Target, an ATPase from Clostridium (possibly one domain of it): MKVIKRDGEVENFEISKIKVSIMKASDDIDEPLNKGDISSIGDIVEEFIKKNYRDSIKSSEIHDIVVNILEKNAFKNIAKAYDRTYDKAIR

Starting antibody Fv, with heavy (HC) and light (LC) chains each numbered sequentially: VH: EVQLVESGGGLVQPGGSLRLSCAASGFTFSSYEMHWVRQAPGKGLEWVAYINLSNGNIYYADSVKGRFTISADTSKNTAYLQMNSLRAEDTAVYYCARFDMGLGNIIYALDYWGQGTLVTVSS VL: DIQMTQSPSSLSASVGDRVTITCRASQSVSVFLAWYQQKPGKAPKLLIYSASNLQSGVPSRFSGSRSGTDFTLTISSLQPEDFATYYCQQDFSARPTFGQGTKVEIK

Here is the predicted structure of the unmutated complex.
Amino acid sequence: MKVIKRDGEVENFEISKIKVSIMKASDDIDEPLNKGDISSIGDIVEEFIKKNYRDSIKSSEIHDIVVNILEKNAFKNIAKAYDRTYDKAIR
Amino acid sequence: EVQLVESGGGLVQPGGSLRLSCAASGFTFSSYEMHWVRQAPGKGLEWVAYINLSNGNIYYADSVKGRFTISADTSKNTAYLQMNSLRAEDTAVYYCARFDMGLGNIIYALDYWGQGTLVTVSS
Amino acid sequence: DIQMTQSPSSLSASVGDRVTITCRASQSVSVFLAWYQQKPGKAPKLLIYSASNLQSGVPSRFSGSRSGTDFTLTISSLQPEDFATYYCQQDFSARPTFGQGTKVEIK
Repeated sequence: MKVIKRDGEVENFEISKIKVSIMKASDDIDEPLNKGDISSIGDIVEEFIKKNYRDSIKSSEIHDIVVNILEKNAFKNIAKAYDRTYDKAIR
Repeated sequence: EVQLVESGGGLVQPGGSLRLSCAASGFTFSSYEMHWVRQAPGKGLEWVAYINLSNGNIYYADSVKGRFTISADTSKNTAYLQMNSLRAEDTAVYYCARFDMGLGNIIYALDYWGQGTLVTVSS
Repeated sequence: DIQMTQSPSSLSASVGDRVTITCRASQSVSVFLAWYQQKPGKAPKLLIYSASNLQSGVPSRFSGSRSGTDFTLTISSLQPEDFATYYCQQDFSARPTFGQGTKVEIK
């Protein structure tokens, strides 16, 4: 599984990078996730991506998936914080 | 066995009120979203509202916002749609449906639907 | 709101035909798209979720695909029980929206 970045660079898909980004967003708003929560969300994200994408996924789609999963699983404030980090990166 | 049964439809005058119920069974109600979708006679499907029972989020279509209120009673496994200030264009069959976004096998779709209840708004 | 445009609005086909229905989103919805079948007087039934995943109990002649914001439902060999109206719905935004529907009629 490859990740296609906004600049066209290609990286390997690594769920650990997504987990770090989620954890950072939770820390930035003083709502830290416990180890069980980050593991559970990470597993959901990884399974969803692997089920729906075969060879590659754009980083913008990973972002959208993570925001949706966080919102649907009762982490609304962390989803907003994660979404703001993405907005900063593009503008 | 997942079941959804709507009730509370009927004939009502413009400006009137009606409350729809959606009785759910066969699944962990509090782990899902419950949606209302309506279909005017001879027309397509129109999403109306949903409530996410795991996080409490509520959203409405612009056409009903301010007039309709979605709610749920998890102790009764029942979702509700309170409809106020009804208009002729609210005439439709109203379906309730379950949105599966649970852990494990995430579907992200309306996987079970009730049979619908008819609401007629007419003078 | 995200607009979902289905094409065609209706079609006539014979049993055994390959049928293709398209749905286009006005903006990206990622893979958050579902297909529903509805027969007259009945509730809609889920066919395809997350653009391409077949719901349990749905015959394998149904398939879904995605190319960017364009989504396709394909029936590889139309059967008599497949004459119905088909709807797409995006589940990406906070306010999910349906396409206008495609009616499949017997020729």

Every structure, gain, loss and neutral effect described here is a computational estimate rather than a measurement.

Trial 1. Does HC Asn57→Leu gain or lose predicted affinity compared with the baseline, the best design so far?

Result: It gains predicted affinity and becomes the baseline. In CDR-H2, Asn57 only grazes target Lys76, whereas leucine settles against target Ala74, a small nonpolar surface that probably suits it. HC Leu103 and Ile106 also make new contacts with the target.

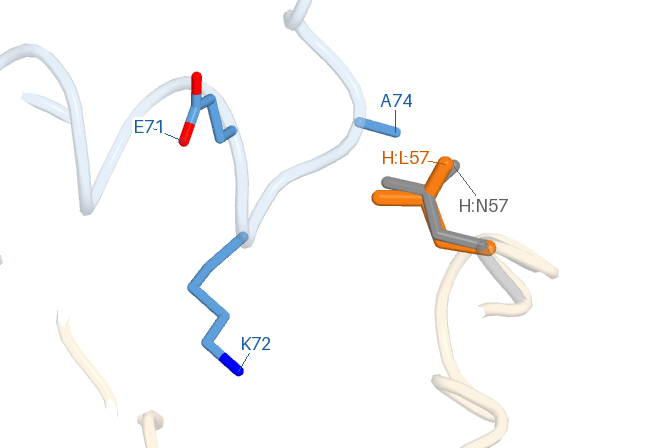
HC Asn57→Leu near target Glu71, Lys72 and Ala74, with the old binder laid onto the new pose (old side chain gray, new orange, target blue). Throughout, dashed lines are the polar contacts of just the one model drawn; the text follows the consensus of the predictions, so the two can differ.

Trial 2. Is HC Leu103→Gln a predicted upgrade?

Result: No, a downgrade. This CDR-H3 leucine rests against target Asp43 and Ile44, but glutamine finds no lasting contact, and neighboring HC Gly104 loses its backbone hydrogen bond to target Glu47. A polar amide is probably a poor partner for Ile44.

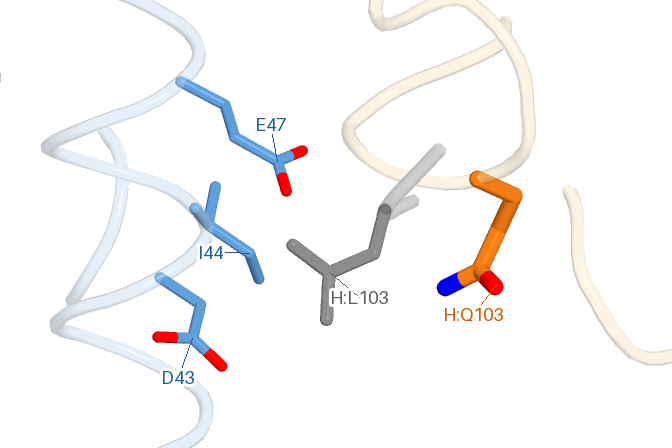
HC Leu103→Gln with target Asp43, Ile44 and Glu47.

Trial 3. What's the predicted binding outcome of HC Ile106→Glu?

Result: A large reduction. Ile106, in CDR-H3, lies against target Ile44, Glu47 and Phe48, and its backbone hydrogen-bonds to target Lys51. The variant cannot be placed reliably, plausibly because it brings a negative charge into a greasy patch beside Glu47.

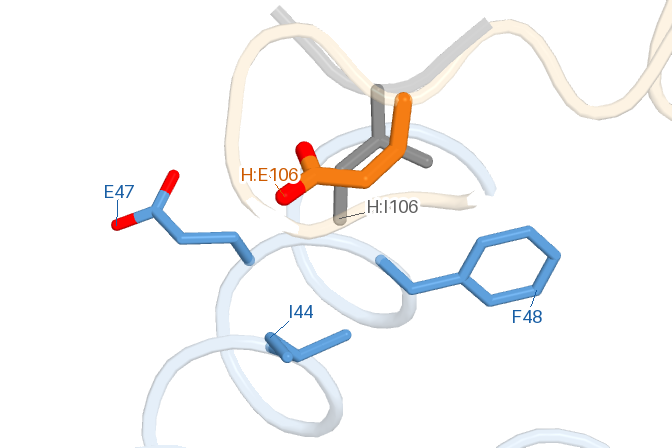
HC Ile106→Glu with target Ile44, Glu47 and Phe48.

Trial 4. Does HC Leu103→Asn + Gly104→Asp gain or lose predicted affinity?

Result: It loses a great deal, and its modelled position is uncertain. In the baseline's CDR-H3, Leu103 covers target Asp43 and Ile44, while the Gly104 backbone bonds to target Glu47. Lost nonpolar contact or repulsion between acids could be responsible; the trial does not separate them.

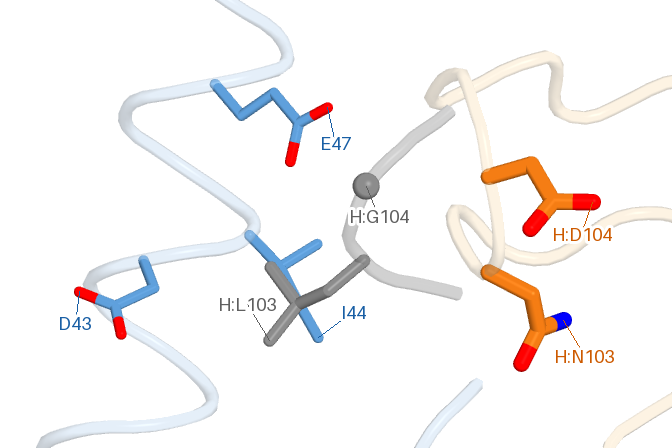
HC Leu103→Asn + Gly104→Asp near target Asp43, Ile44 and Glu47, with the variant laid onto the earlier design's pose.

Trial 5. Is HC Asn52→Glu a predicted upgrade?

Result: No, a steep downgrade, with no dependable docking arrangement. This CDR-H2 asparagine hydrogen-bonds to the backbone of target Lys72. Glutamate is longer and cannot donate a hydrogen bond to a backbone carbonyl, which may explain the loss.

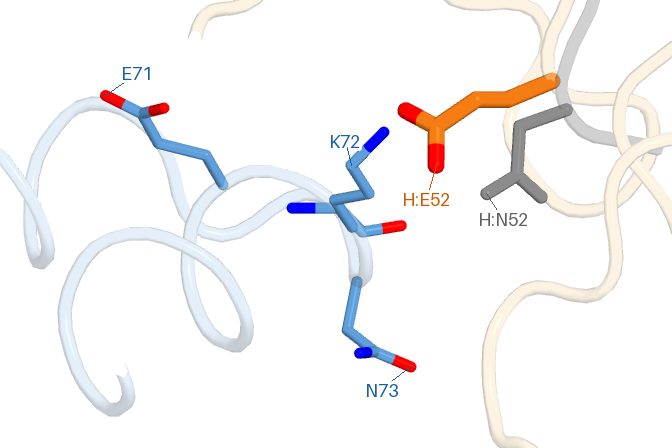
HC Asn52→Glu with target Glu71, Lys72 and Asn73.

Trial 6. What's the predicted binding outcome of HC Asn55→Val + Tyr108→Leu?

Result: A large reduction, leaving the complex's geometry unresolved. Asn55, in CDR-H2, bonds to the backbone of target Lys72 and touches target Ala74. Tyr108, in CDR-H3, leans on target Phe48 and Lys72 and hydrogen-bonds to target Asn68. Neither new side chain can hydrogen-bond, though either change might account for the drop.

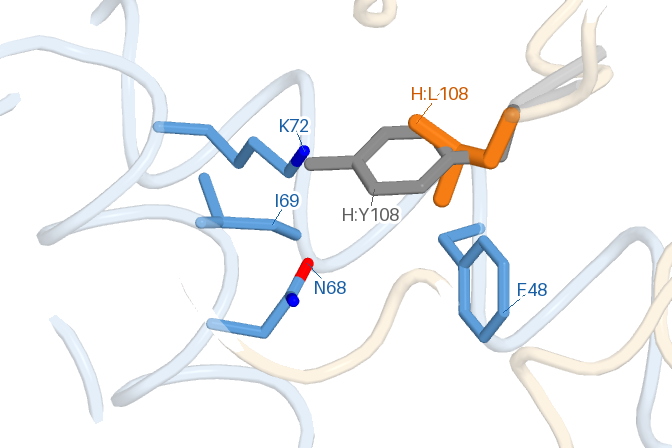
HC Tyr108→Leu with target Phe48, Asn68, Ile69 and Lys72.

Trial 7. Does LC Phe32→Met + Ser50→Gly gain or lose predicted affinity?

Result: It gains predicted affinity, and the pair carries forward. In CDR-L1, methionine meets target Phe48, Ile65 and Asn68, just as phenylalanine does. In CDR-L2, Ser50 brushes target Phe48 and Asn52, and glycine brushes only the latter. Elsewhere, HC Tyr59 gains a hydrogen bond to target Lys76. A flexible methionine or the room left by glycine may ease the fit, but neither earns the credit alone.

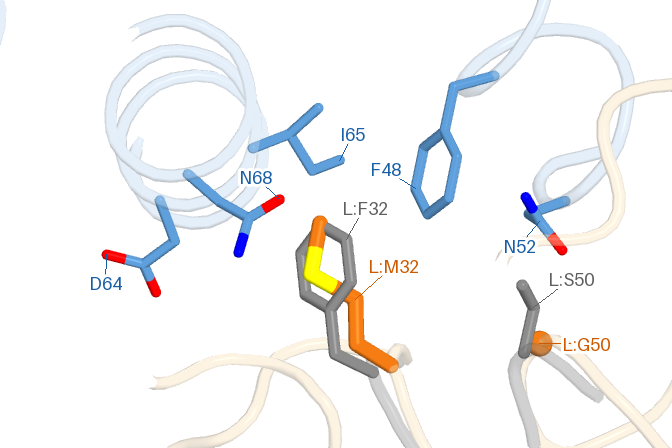
LC Phe32→Met + Ser50→Gly with target Phe48, Asn52, Asp64, Ile65 and Asn68.

Trial 8. Is LC Tyr49→Gln a predicted upgrade?

Result: No, a major downgrade. This framework tyrosine lies along target Lys51 and hydrogen-bonds to it, whereas the variant has no trustworthy placement. Glutamine can hydrogen-bond too, so the missing ring, a broad support for lysine's chain, is the likelier cause.

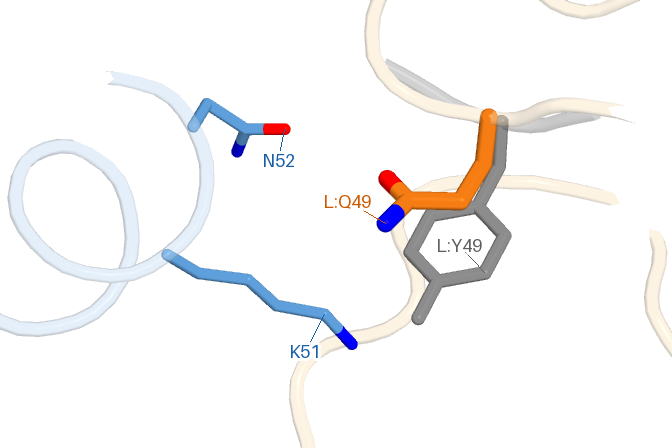
LC Tyr49→Gln with target Lys51 and Asn52.

Trial 9. What's the predicted binding outcome of HC Leu103→Gln on the current baseline?

Result: A reduction. Leucine now spans target Asp43, Ile44 and Glu47, and glutamine again holds nothing steadily. The bond from HC Gly104 to target Glu47 also disappears, reinforcing the inference that leucine helps seat CDR-H3.

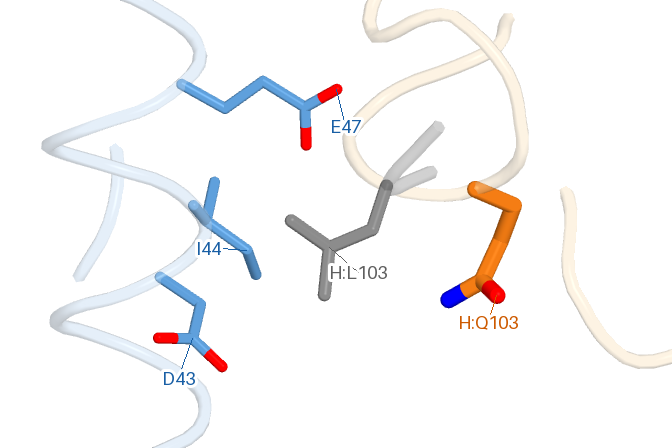
HC Leu103→Gln with target Asp43, Ile44 and Glu47.

Trial 10. Does LC Asn53→Ala gain or lose predicted affinity?

Result: It loses heavily, and its modelled orientation is unreliable. This CDR-L2 asparagine hydrogen-bonds to target Asn52. Alanine's methyl group cannot, suggesting that the amide pairing helps position the light chain.

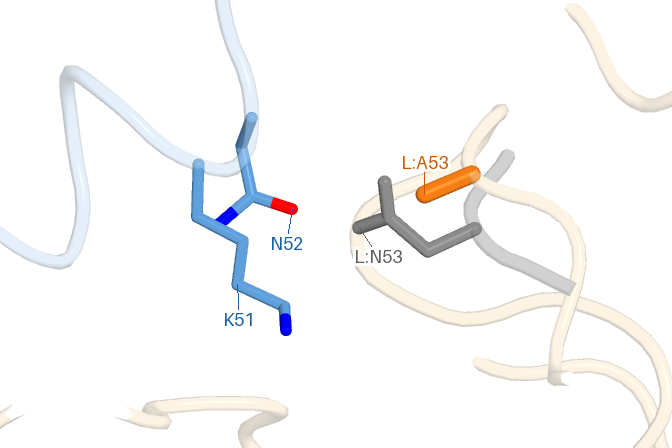
LC Asn53→Ala with target Lys51 and Asn52.

Trial 11. Is HC Tyr59→Asn a predicted upgrade?

Result: No, more of a sidegrade, so the baseline stands. Tyr59, in CDR-H2, hydrogen-bonds to target Lys76, while the shorter asparagine makes no stable contact. HC Leu57 leaves target Ala74 as HC Ile106 picks up target Lys51. The bond to Lys76 appears dispensable.

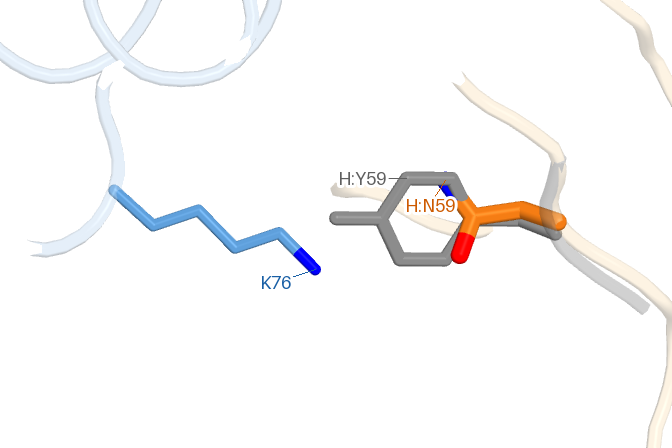
HC Tyr59→Asn with target Lys76.

Trial 12. What's the predicted binding outcome of LC Asp91→Ser?

Result: An improvement, and the new baseline. Either residue at this CDR-L3 position only skims target Asn68 and Lys72, and HC Tyr59 loses its bond to target Lys76, so the contacts do not explain the gain. A neutral serine may be easier to shield from water than a charged aspartate.

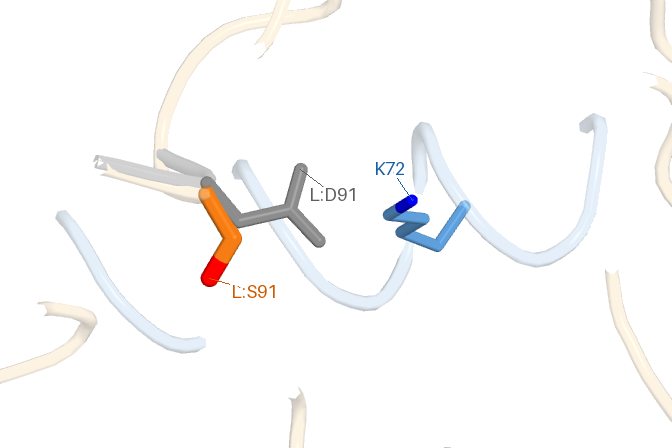
LC Asp91→Ser with target Lys72.

Trial 13. Does LC Met32→Ile gain or lose predicted affinity?

Result: It suffers a large predicted loss. Methionine reaches from CDR-L1 to target Phe48, Ile65 and Asn68, but isoleucine keeps only Phe48. Heavy-chain contacts with target Glu47 and Lys72 also slip. Phenylalanine and methionine both span this patch, so isoleucine is probably too short or branches too near the backbone.

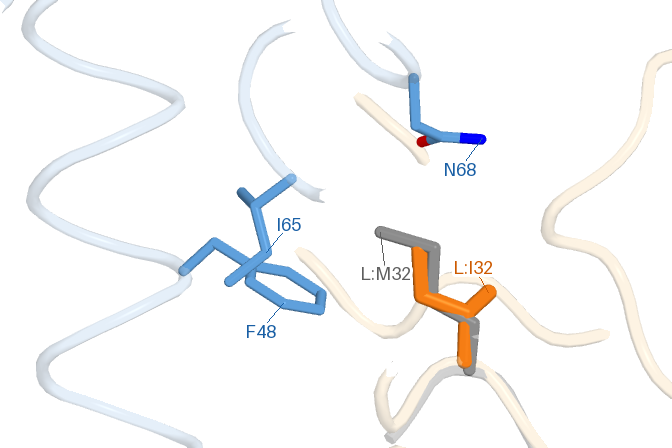
LC Met32→Ile with target Phe48, Ile65 and Asn68.

Trial 14. Is HC Ile106→Leu a predicted upgrade?

Result: Yes, an upgrade, and it joins the baseline. Isoleucine here contacts target Glu47 and Phe48, with backbone hydrogen bonds to target Glu47 and Lys51. Leucine gives up those bonds but adds target Ile44 to its side-chain contacts. HC Asn105 now bonds to target Lys51 through its backbone, while LC Tyr49 loses its bond to that lysine. Leucine's more distant branch point may fit this nonpolar patch better.

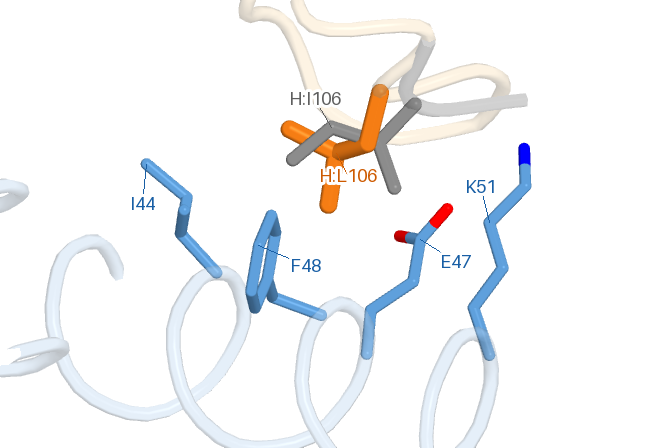
HC Ile106→Leu with target Ile44, Glu47, Phe48 and Lys51.

Trial 15. What's the predicted binding outcome of HC Leu57→Asn + LC Phe92→Ala?

Result: A large reduction. Leu57 nestles against target Lys72 and Ala74, whereas asparagine only grazes target Glu71 and Ala74. In CDR-L3, alanine keeps Phe92's backbone bond to target Asn68 but loses the ring's contact with target Asp64. New hydrogen bonds from LC Ser28 and Ser91 do not compensate. Trial 1 suggests that losing leucine contributes, but each change's share is unknown.

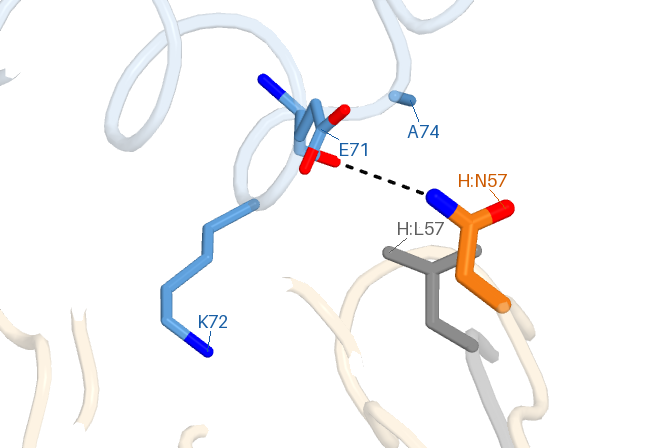
HC Leu57→Asn with target Glu71, Lys72 and Ala74.

The best design comes from trial 14 and carries HC Asn57→Leu + Ile106→Leu and LC Phe32→Met + Ser50→Gly + Asp91→Ser. It is predicted to bind far better than the start, with a confidently modelled interface.

Final sequence: VH: EVQLVESGGGLVQPGGSLRLSCAASGFTFSSYEMHWVRQAPGKGLEWVAYINLSNGLIYYADSVKGRFTISADTSKNTAYLQMNSLRAEDTAVYYCARFDMGLGNLIYALDYWGQGTLVTVSS VL: DIQMTQSPSSLSASVGDRVTITCRASQSVSVMLAWYQQKPGKAPKLLIYGASNLQSGVPSRFSGSRSGTDFTLTISSLQPEDFATYYCQQSFSARPTFGQGTKVEIK

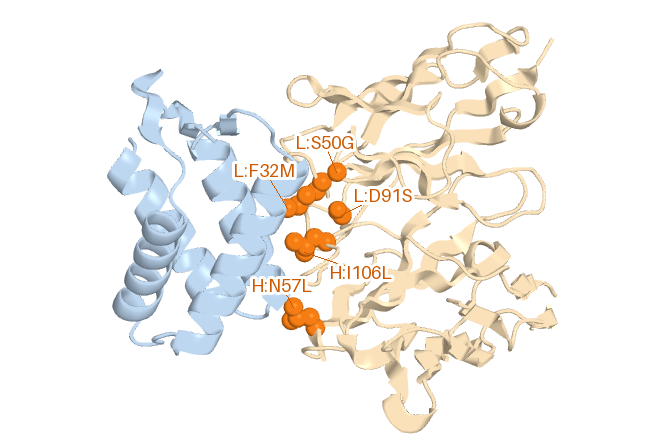
The final complex, with the target pale blue, the binder pale orange and side chains that differ from the start as orange spheres.

Against this target, the predictions favor nonpolar cover on its helices: leucines at HC 103 and 106 around target Ile44, Glu47 and Phe48, and a long side chain such as methionine at LC 32 for target Phe48 and Asn68. Leucine at HC 57 suits target Ala74, and serine is preferred to aspartate at LC 91.

They also favor keeping asparagine at HC 52 and LC 53, and tyrosine at LC 49 beside target Lys51. HC Asn55, HC Tyr108 and LC Phe92 look worth retaining, although each was changed only in a pair. Salt bridges from HC Glu33 to target Lys72 and from LC Arg66 to target Glu61 appear in both the starting and final designs but are untested. The predictions argue against polar side chains at HC 103, acids in CDR-H3 near target Glu47, and isoleucine at LC 32.